Editing an antibody Fv against ribonuclease VapC

The target is ribonuclease VapC, the toxin of a prokaryotic toxin-antitoxin pair. Its site consists mainly of helices and the loops joining them, and mixes hydrophobic, polar and charged side chains.

Target sequence: MIVVDASAVVLSLADQGPRGAAARAALAADPDWVAPEHVLIEVMQSLRGLYLAKEVTAEQAARIAQRLPELTIRKMEIAPLLGRIWELKDNLTPDDAAYVAVAEHCGAPLITADLRLMRASGPRCEIRGITAAG

Starting design: VH: EVQLVQSGAEVKKPGASVKVSCKASGYTFKYGSIHWVRQAPGQGLEWIGGIDLEDLAPVYRRKFQGRVTMTADTSTSTVYMELSSLRSEDTAVYYCARTGFFITFGVWGQGTLVTVSS VL: DVQVTQSPSSLSASVGDRVTITCRSSQSLVAIIGMIWLSWYLHKPGKAPQLLIYEADIRASGVPDRFSGSGSGTDFTLTISSLQPEDFATYYCMQSLTAPYTFGQGTKVEIK

Predicted complex (target, then binder):
């Protein structure tokens, strides 16, 4: 069981570079994926950002967006976790803290490519960073 | 239009180092990665390594580990590949190529001939 | 490391011929939701390589319709439906599923 964030999902699906390769290896090593329910809208937000930056075409982004429902990710309700999310407010945004709270609740590692999350103090879960070095 | 322009041909002696530059234009120098691929005379294409433009971390093929260094200068949108302890078998055309999202090596530099001879 | 092997190493053909080149991977290149991490390149002496096909079967921008890619898993094919004079070159497959990225040994297509 691993908790996956939007950065890990986007890299694994679309990045043709070494970080994408590392993300695919990390996600393939444990196919039991868990995330807060908002993970899919965060993936959409990342795809939009790449499109506006002209890094992907509208057609390329749409292909990923149309296939996102095919991902088997167990989505966790965050309402029971809001207390822990708030405890992390001084170190992480509530968005990022939700992934930490899910990972802590499940007793599972959090897989991320977000440098801020990799370096954050306050989490009580294992955080596994994705870098080009692998 | 995305372009990669490489530095000119180099002639080196065995044991020396070479540093080849690859200047990018026509896109944001923040996303994707720049890779180096070479072709020795009579041989196929060989991937040397790459550098991610977001985290600036390099990855190298094992046979070049310890002899190759890849760096990026974001202020000039330029990546560099330095190959040390040159041997005659390092004589090749060296290409840089860009990898982004979905498309692997969609844009290539023109190539840099490196000749290693005594 | 993932290896990819091309067949044939070379072939002779005439303008108008149908050409088929195969690429076999040492492991499956299919990943999450059926994404395929194989690409094909054309390379002529004195020129930079040119991307032809990505994701096994998607033509890159500006690549003529006579080029097509197919396959999944470990077995892939590049087809040139009607060979043109500008198509005499060396062709390479490459996997990008995992580092190190690996090219096939190349297939040289020569004039008969």
């Amino acid at each position: 069981m691993i908790v996956v964030d939007a950065s890990a999902v986007v890299l694994s699906l679309a990045d043709q570079g070494p970080r994408g390769a590392a993300a695919r290896a990390a996600l393939a090593a444990d196919p039991d994926w868990v995330a807060p329910e908002h993970v899919l809208i965060e993936v959409m937000q990342s795809l939009r950002g790449l499109y506006l930056a002209k890094e992907v075409t509208a057609e390329q982004a749409a292909r990923i967006a149309q296939r996102l429902p095919e991902l088997t990710i167990r989505k966790m309700e965050i309402a029971p976790l809001l207390g822990r999310i708030w405890e992390l407010k001084d170190n992480l945004t509530p968005d990022d803290a939700a992934y930490v709270a899910v990972a802590e609740h499940c007793g599972a590692p959090l897989i991320t490519a977000d440098l801020r999350l990799m370096r954050a103090s306050g989490p009580r879960c294992e955080i596994r960073g994705i870098t080009a070095a692998g | 239009e995305v372009q990669l322009v490489q530095s000119g041909a180099e002639v080196k002696k065995p044991g020396a180092s070479v540093k080849v530059s690859c200047k990018a234009s026509g896109y944001t120098f923040k996303y994707g990665s720049i890779h180096w691929v070479r072709q020795a005379p009579g041989q196929g294409l060989e991937w040397i390594g790459g550098i991610d433009l977001e985290d600036l971390a390099p990855v190298y093929r094992r046979k070049f580990q310890g002899r190759v260094t890849m760096t990026a200068d974001t202020s000039t949108s330029t990546v560099y590949m330095e190959l040390s302890s040159l041997r005659s078998e390092d004589t090749a055309v060296y290409y840089c190529a860009r990898t982004g999202f979905f498309i692997t090596f969609g844009v290539w530099g023109q190539g840099t001939l490196v000749t290693v001879s005594s | 490391d993932v290896q990819v092997t091309q067949s044939p190493s070379s072939l002779s053909a005439s303008v108008g011929d149908r050409v088929t080149i195969t690429c076999r991977s040492s492991q499956s290149l299919v990943a999450i939701i059926g994404m395929i991490w194989l690409s094909w390149y054309l390379h002529k002496p004195g020129k930079a390589p040119q991307l032809l096909i990505y994701e096994a079967d998607i033509r890159a921008s500006g690549v003529p319709d006579r080029f097509s890619g197919s396959g999944s898993g470990t077995d892939f094919t590049l087809t040139i439906s009607s060979l043109q004079p500008e198509d005499f070159a060396t062709y390479y497959c490459m996997q990008s599923l995992t580092a190190p990225y690996t090219f096939g040994q190349g297939t040289k297509v020569e004039i008969k």

Numbering runs sequentially along each chain, not by an antibody scheme. All structures and changes in binding described here are computed, and none is confirmed by measurement.

Trial 1 makes light-chain W37R in CDR-L1, where the tryptophan lies against target L13, A14, D15, Q16 and R24. We would expect this variant to bind more weakly than the starting design, which is retained. The arginine hydrogen-bonds to the backbone of target S12 and L13 but sits close to R24, so charge repulsion probably outweighs the new bonds.

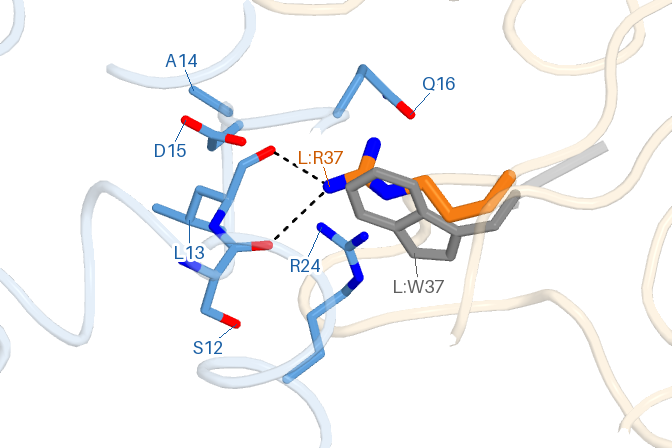
Light-chain W37R near target L13, Q16 and R24, with the old side chain gray, the new one orange and target residues blue. Throughout, dashed lines are the polar contacts of just the one model drawn; only those that persist from model to model count as bonds in the text.

Trial 2 makes heavy-chain S33F in CDR-H1, where the serine only grazes target G17 and P18. The edit yields a far looser predicted binder and is dropped. The variant cannot be placed reliably on the target, so crowding by the large ring is only a guess.

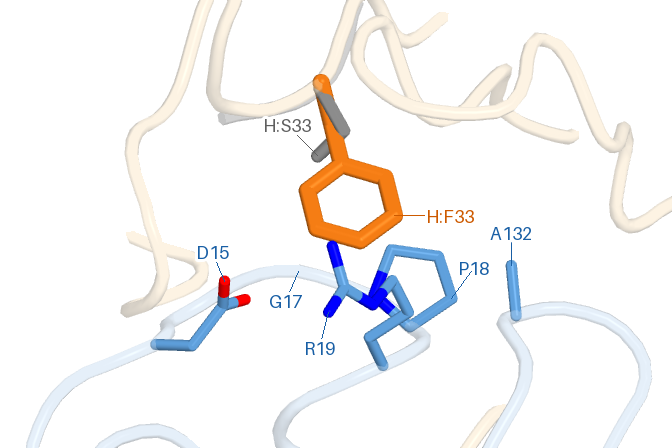
Heavy-chain S33F, laid onto the earlier design's pose, near target G17, P18 and R19.

Trial 3 makes heavy-chain F102T + T104A in CDR-H3. The phenylalanine contacts target A14, V56, Q60 and I64, and the threonine hydrogen-bonds to target Q16. The pair roughly matches the starting design in predicted binding and is not kept. Heavy-chain A104 loses the bond to target Q16, while heavy-chain T102 retains its backbone hydrogen bonds and adds one to target Q60. Gains and losses may cancel.

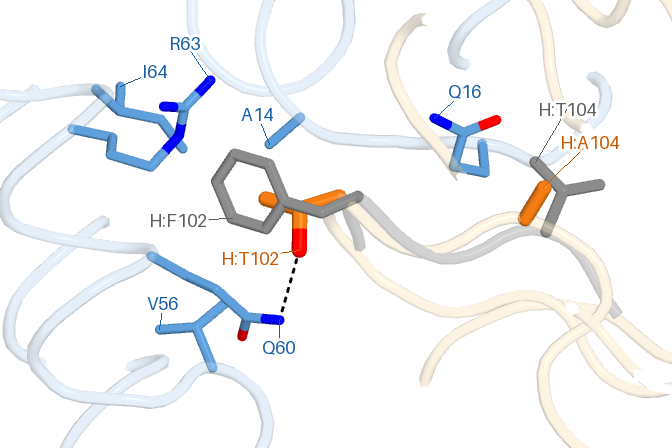
Heavy-chain F102T + T104A near target A14, Q16, Q60 and I64.

Trial 4 makes light-chain I33L in CDR-L1. The isoleucine rests against target L13, R67, E70 and L71, and its backbone hydrogen-bonds to R67. Put simply, the edit is predicted to make the binder stick more tightly, and it is carried forward. Leucine has the same partners, so the contacts do not explain the gain, though its different branching may fit this partly hydrophobic patch better.

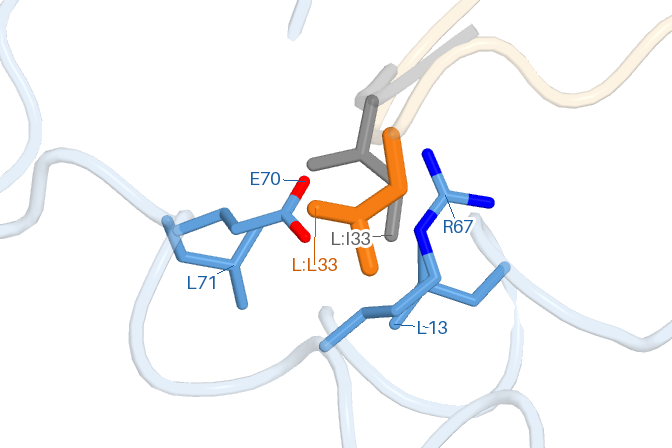
Light-chain I33L near target L13, R67, E70 and L71.

Trial 5 makes light-chain W37F + Y101F. The tryptophan spans target L13 through Q16 and R24, while the CDR-L3 tyrosine hydrogen-bonds to the backbone of target Q16 and G17. Next to the best design so far, this variant is computed to bind better, and both edits stay. Light-chain F37 touches only target Q16 and R24, and light-chain F101 meets target G17 without hydrogen bonding. These reduced contacts do not account for the improvement, and neither edit can be credited alone.

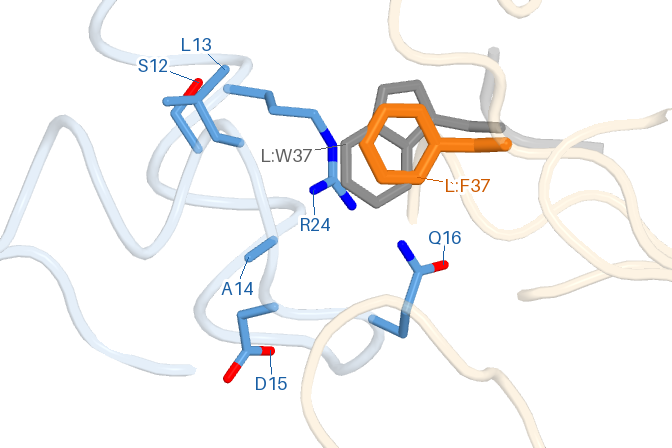
Light-chain W37F near target L13, Q16 and R24.

Trial 6 makes heavy-chain F101Y in CDR-H3, where the ring sits against target A14, D15, L50 and V56. Expected binding is on par with the best design so far, so phenylalanine remains. Tyrosine keeps those contacts and reaches target E55, but its hydroxyl apparently adds little.

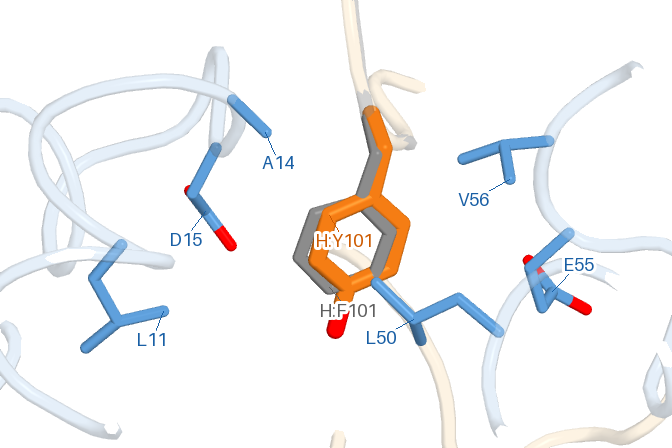
Heavy-chain F101Y near target A14, L50, E55 and V56.

Trial 7 makes light-chain G34D in CDR-L1, where the glycine just brushes target R67. The edit yields a predicted binder about equivalent to the best design so far and is set aside. Aspartate forms a salt bridge with target R67, whose benefit may be offset by the cost of shedding water or of losing glycine's flexibility.

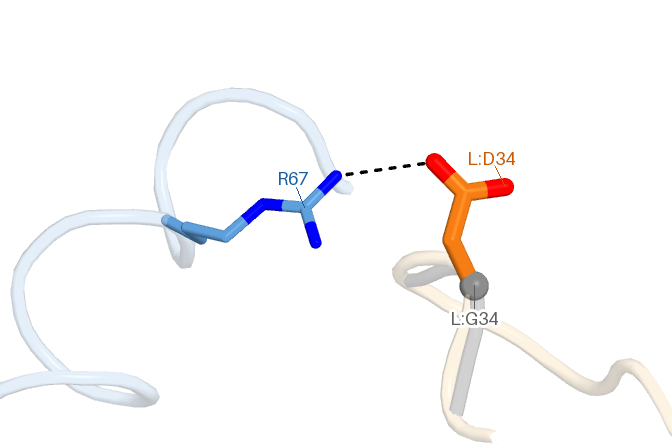
Light-chain G34D near target R67.

Trial 8 makes heavy-chain F102L + light-chain M35V. The phenylalanine touches target A14, V56, Q60 and I64, and the CDR-L1 methionine also meets I64. In predicted binding the pair underperforms the best design so far, and it is discarded. Leucine keeps the ring's partners, but the shorter valine loses target I64. Thinner hydrophobic coverage is a plausible cause, although the two effects cannot be separated.

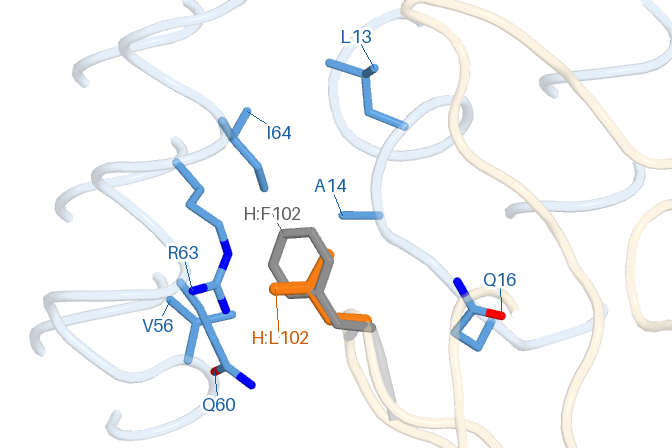
Heavy-chain F102L near target A14, V56, Q60 and I64.

Trial 9 makes heavy-chain D52R in CDR-H2. The aspartate forms a salt bridge with target R19, while also lying near the like-charged target D15. The binder is predicted to stick far less tightly, and the edit is rejected. No dependable structure emerges, but the likely problem is a long, positive side chain facing target R19.

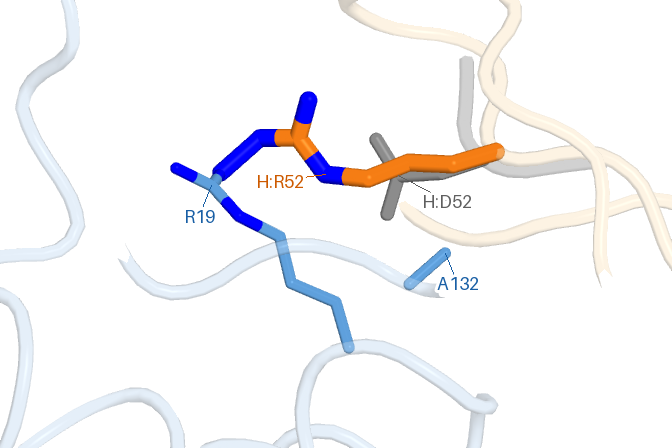
Heavy-chain D52R near target R19 and A132.

Trial 10 makes heavy-chain Y31L + light-chain M35G. The CDR-H1 tyrosine leans on target A53 and E55, and the methionine on target I64. Next to the best design so far, the variant is modelled to bind far worse, so neither edit stays. Leucine loses target A53, glycine loses target I64, and neighboring CDR-L1 contacts shift. Smaller side chains and a more flexible loop could both contribute.

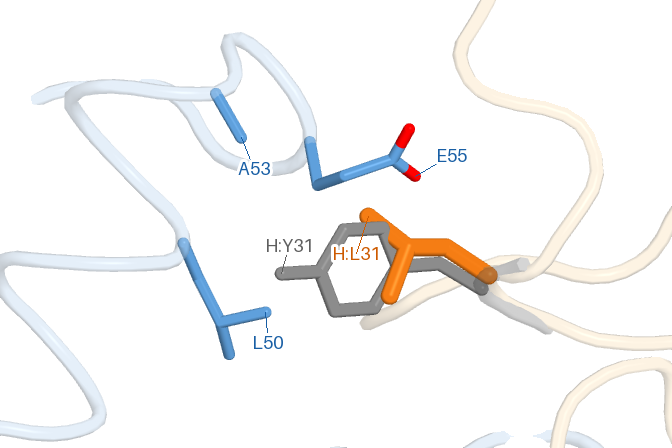
Heavy-chain Y31L near target L50, A53 and E55.

Trial 11 makes heavy-chain T99N + light-chain L33R. The CDR-H3 threonine touches target Q16, and the leucine covers target L13, R67, E70 and L71. The pair renders the binder much less sticky in the prediction and is dropped. Asparagine gains a hydrogen bond to the backbone of target Q16. Arginine bonds to target T72 and the E70 backbone but leaves L13 and R67. A positive charge probably suits this patch poorly, though the asparagine may share the blame.

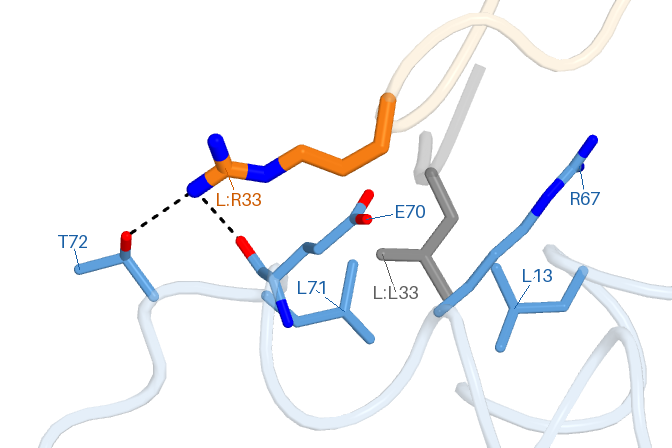
Light-chain L33R near target L13, R67, E70, L71 and T72.

Trial 12 makes light-chain S96N in CDR-L3. The serine hydrogen-bonds to target Q16 and, through its backbone, to target R24. We would expect stronger binding than in the best design so far, and the edit is carried forward. Asparagine preserves both interactions and also bonds to the backbone of target Q16, while heavy-chain F101 picks up target L11. The longer amide probably anchors the target loop more fully.

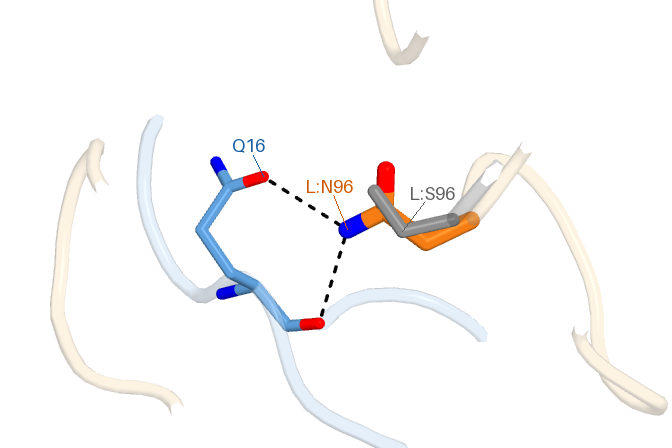
Light-chain S96N near target Q16.

Trial 13 makes heavy-chain T104P, replacing the threonine that touches and hydrogen-bonds to target Q16. The result is a computed binder comparable to the best design so far, and threonine stays. Proline keeps the contact without the hydrogen bond, suggesting, as alanine does in trial 3, that this bond is dispensable.

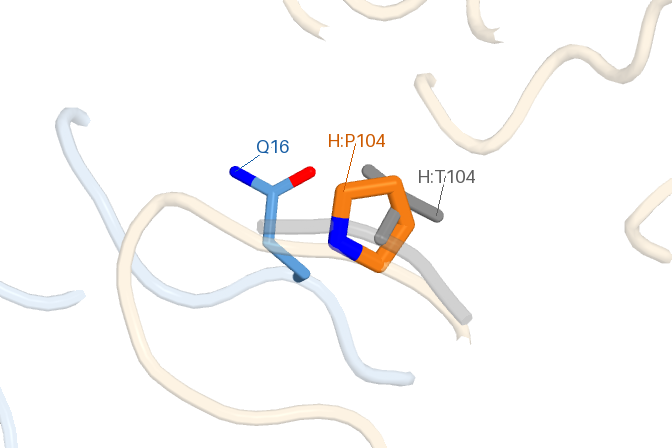
Heavy-chain T104P near target Q16.

Trial 14 makes heavy-chain P58A + light-chain I58E, in CDR-H2 and CDR-L2. The old residues only skim target A133 and R63, respectively. The pair about matches the best design so far in predicted binding and is not adopted. Alanine remains marginal, while glutamate forms a salt bridge with target R63. At the edge of an interface, water may screen much of that attraction.

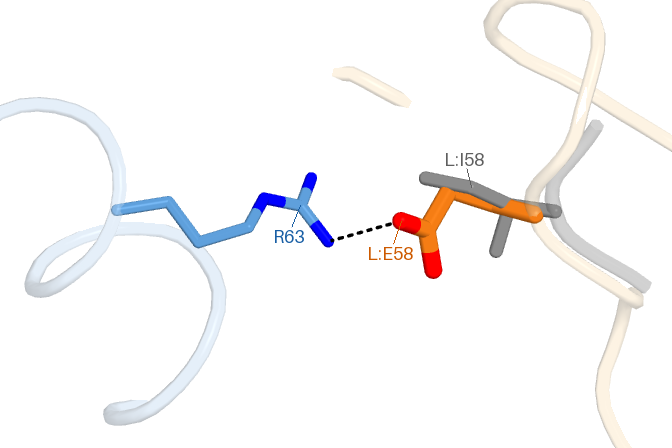
Light-chain I58E near target R63.

Trial 15 revisits heavy-chain F101Y, with the phenylalanine now touching target L11 as well as A14, D15, L50 and V56. The binder is predicted to stick much as before, and the edit is left out. Tyrosine loses target L11 but holds the rest, so either ring seems to serve.

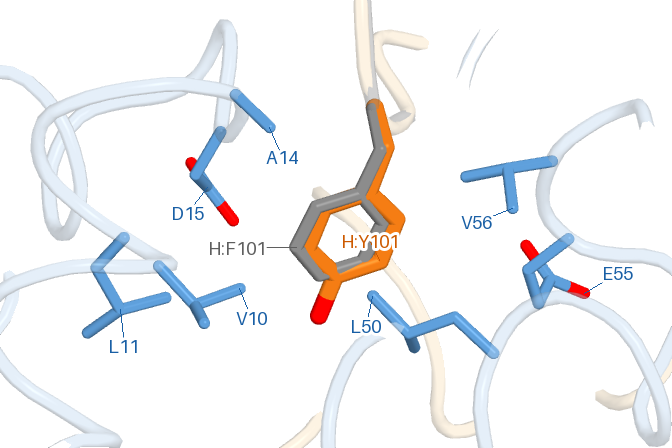
Heavy-chain F101Y near target L11, A14, L50 and V56.

Trial 16 makes heavy-chain G100S in CDR-H3, where the glycine backbone hydrogen-bonds to the backbone of target Q16. Next to the best design so far, the variant is expected to bind about equally well, and glycine is retained. Serine loses that bond and hardly meets the target. The contacts do not show why this costs so little.

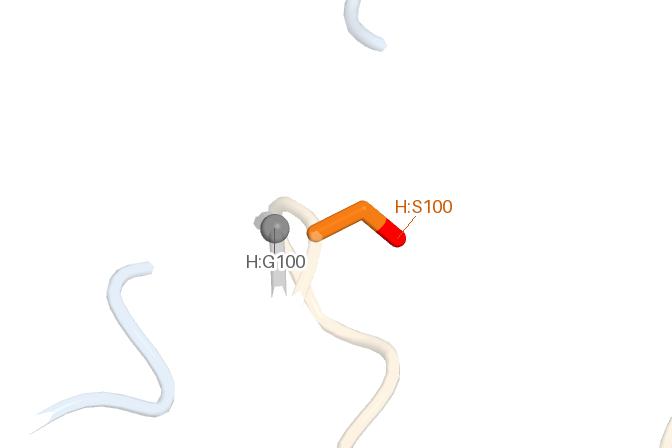
Heavy-chain G100S, with no target residue close enough to be drawn.

The best design overall carries light-chain I33L + W37F + S96N + Y101F. It is predicted to bind far better than the starting design, and its interface is modelled with confidence.

Final design: VH: EVQLVQSGAEVKKPGASVKVSCKASGYTFKYGSIHWVRQAPGQGLEWIGGIDLEDLAPVYRRKFQGRVTMTADTSTSTVYMELSSLRSEDTAVYYCARTGFFITFGVWGQGTLVTVSS VL: DVQVTQSPSSLSASVGDRVTITCRSSQSLVAILGMIFLSWYLHKPGKAPQLLIYEADIRASGVPDRFSGSGSGTDFTLTISSLQPEDFATYYCMQNLTAPFTFGQGTKVEIK

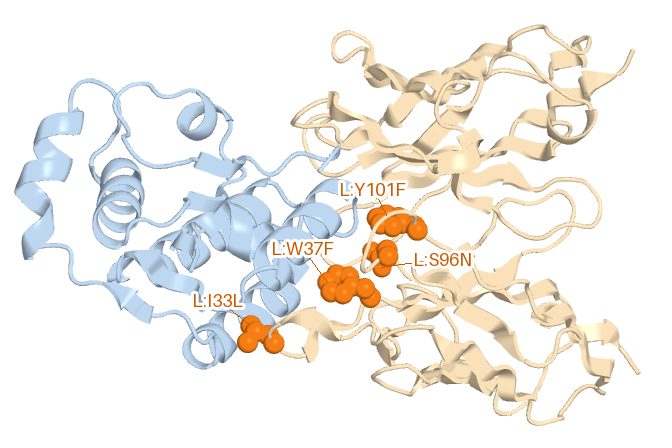
The final complex, with the target pale blue, the binder pale orange and side chains that differ from the start as orange spheres.

The predictions favor a binder that surrounds the target's Q16 loop, with an amide at light-chain 96 to hydrogen-bond to it and phenylalanines, tested as a pair, at light-chain 37 and 101. On the neighboring helices they favor leucine at light-chain 33 against target L13 and L71 and, judging from paired edits, methionine at light-chain 35 and tyrosine at heavy-chain 31. Heavy-chain 101 accepts phenylalanine or tyrosine, and heavy-chain 102 keeps its backbone bond to target A14 with every side chain tried. Target R19 is met by acidic heavy-chain D52, E54 and D55.

The predictions disfavor arginine at heavy-chain 52, light-chain 37 and probably light-chain 33, all of which face target arginines. They also disfavor a bulky ring at heavy-chain 33 and, less certainly, a shortened side chain at light-chain 35. Extra salt bridges to target R63 or R67 bring no clear predicted gain, whereas modest changes in shape and hydrogen bonding at existing contacts can.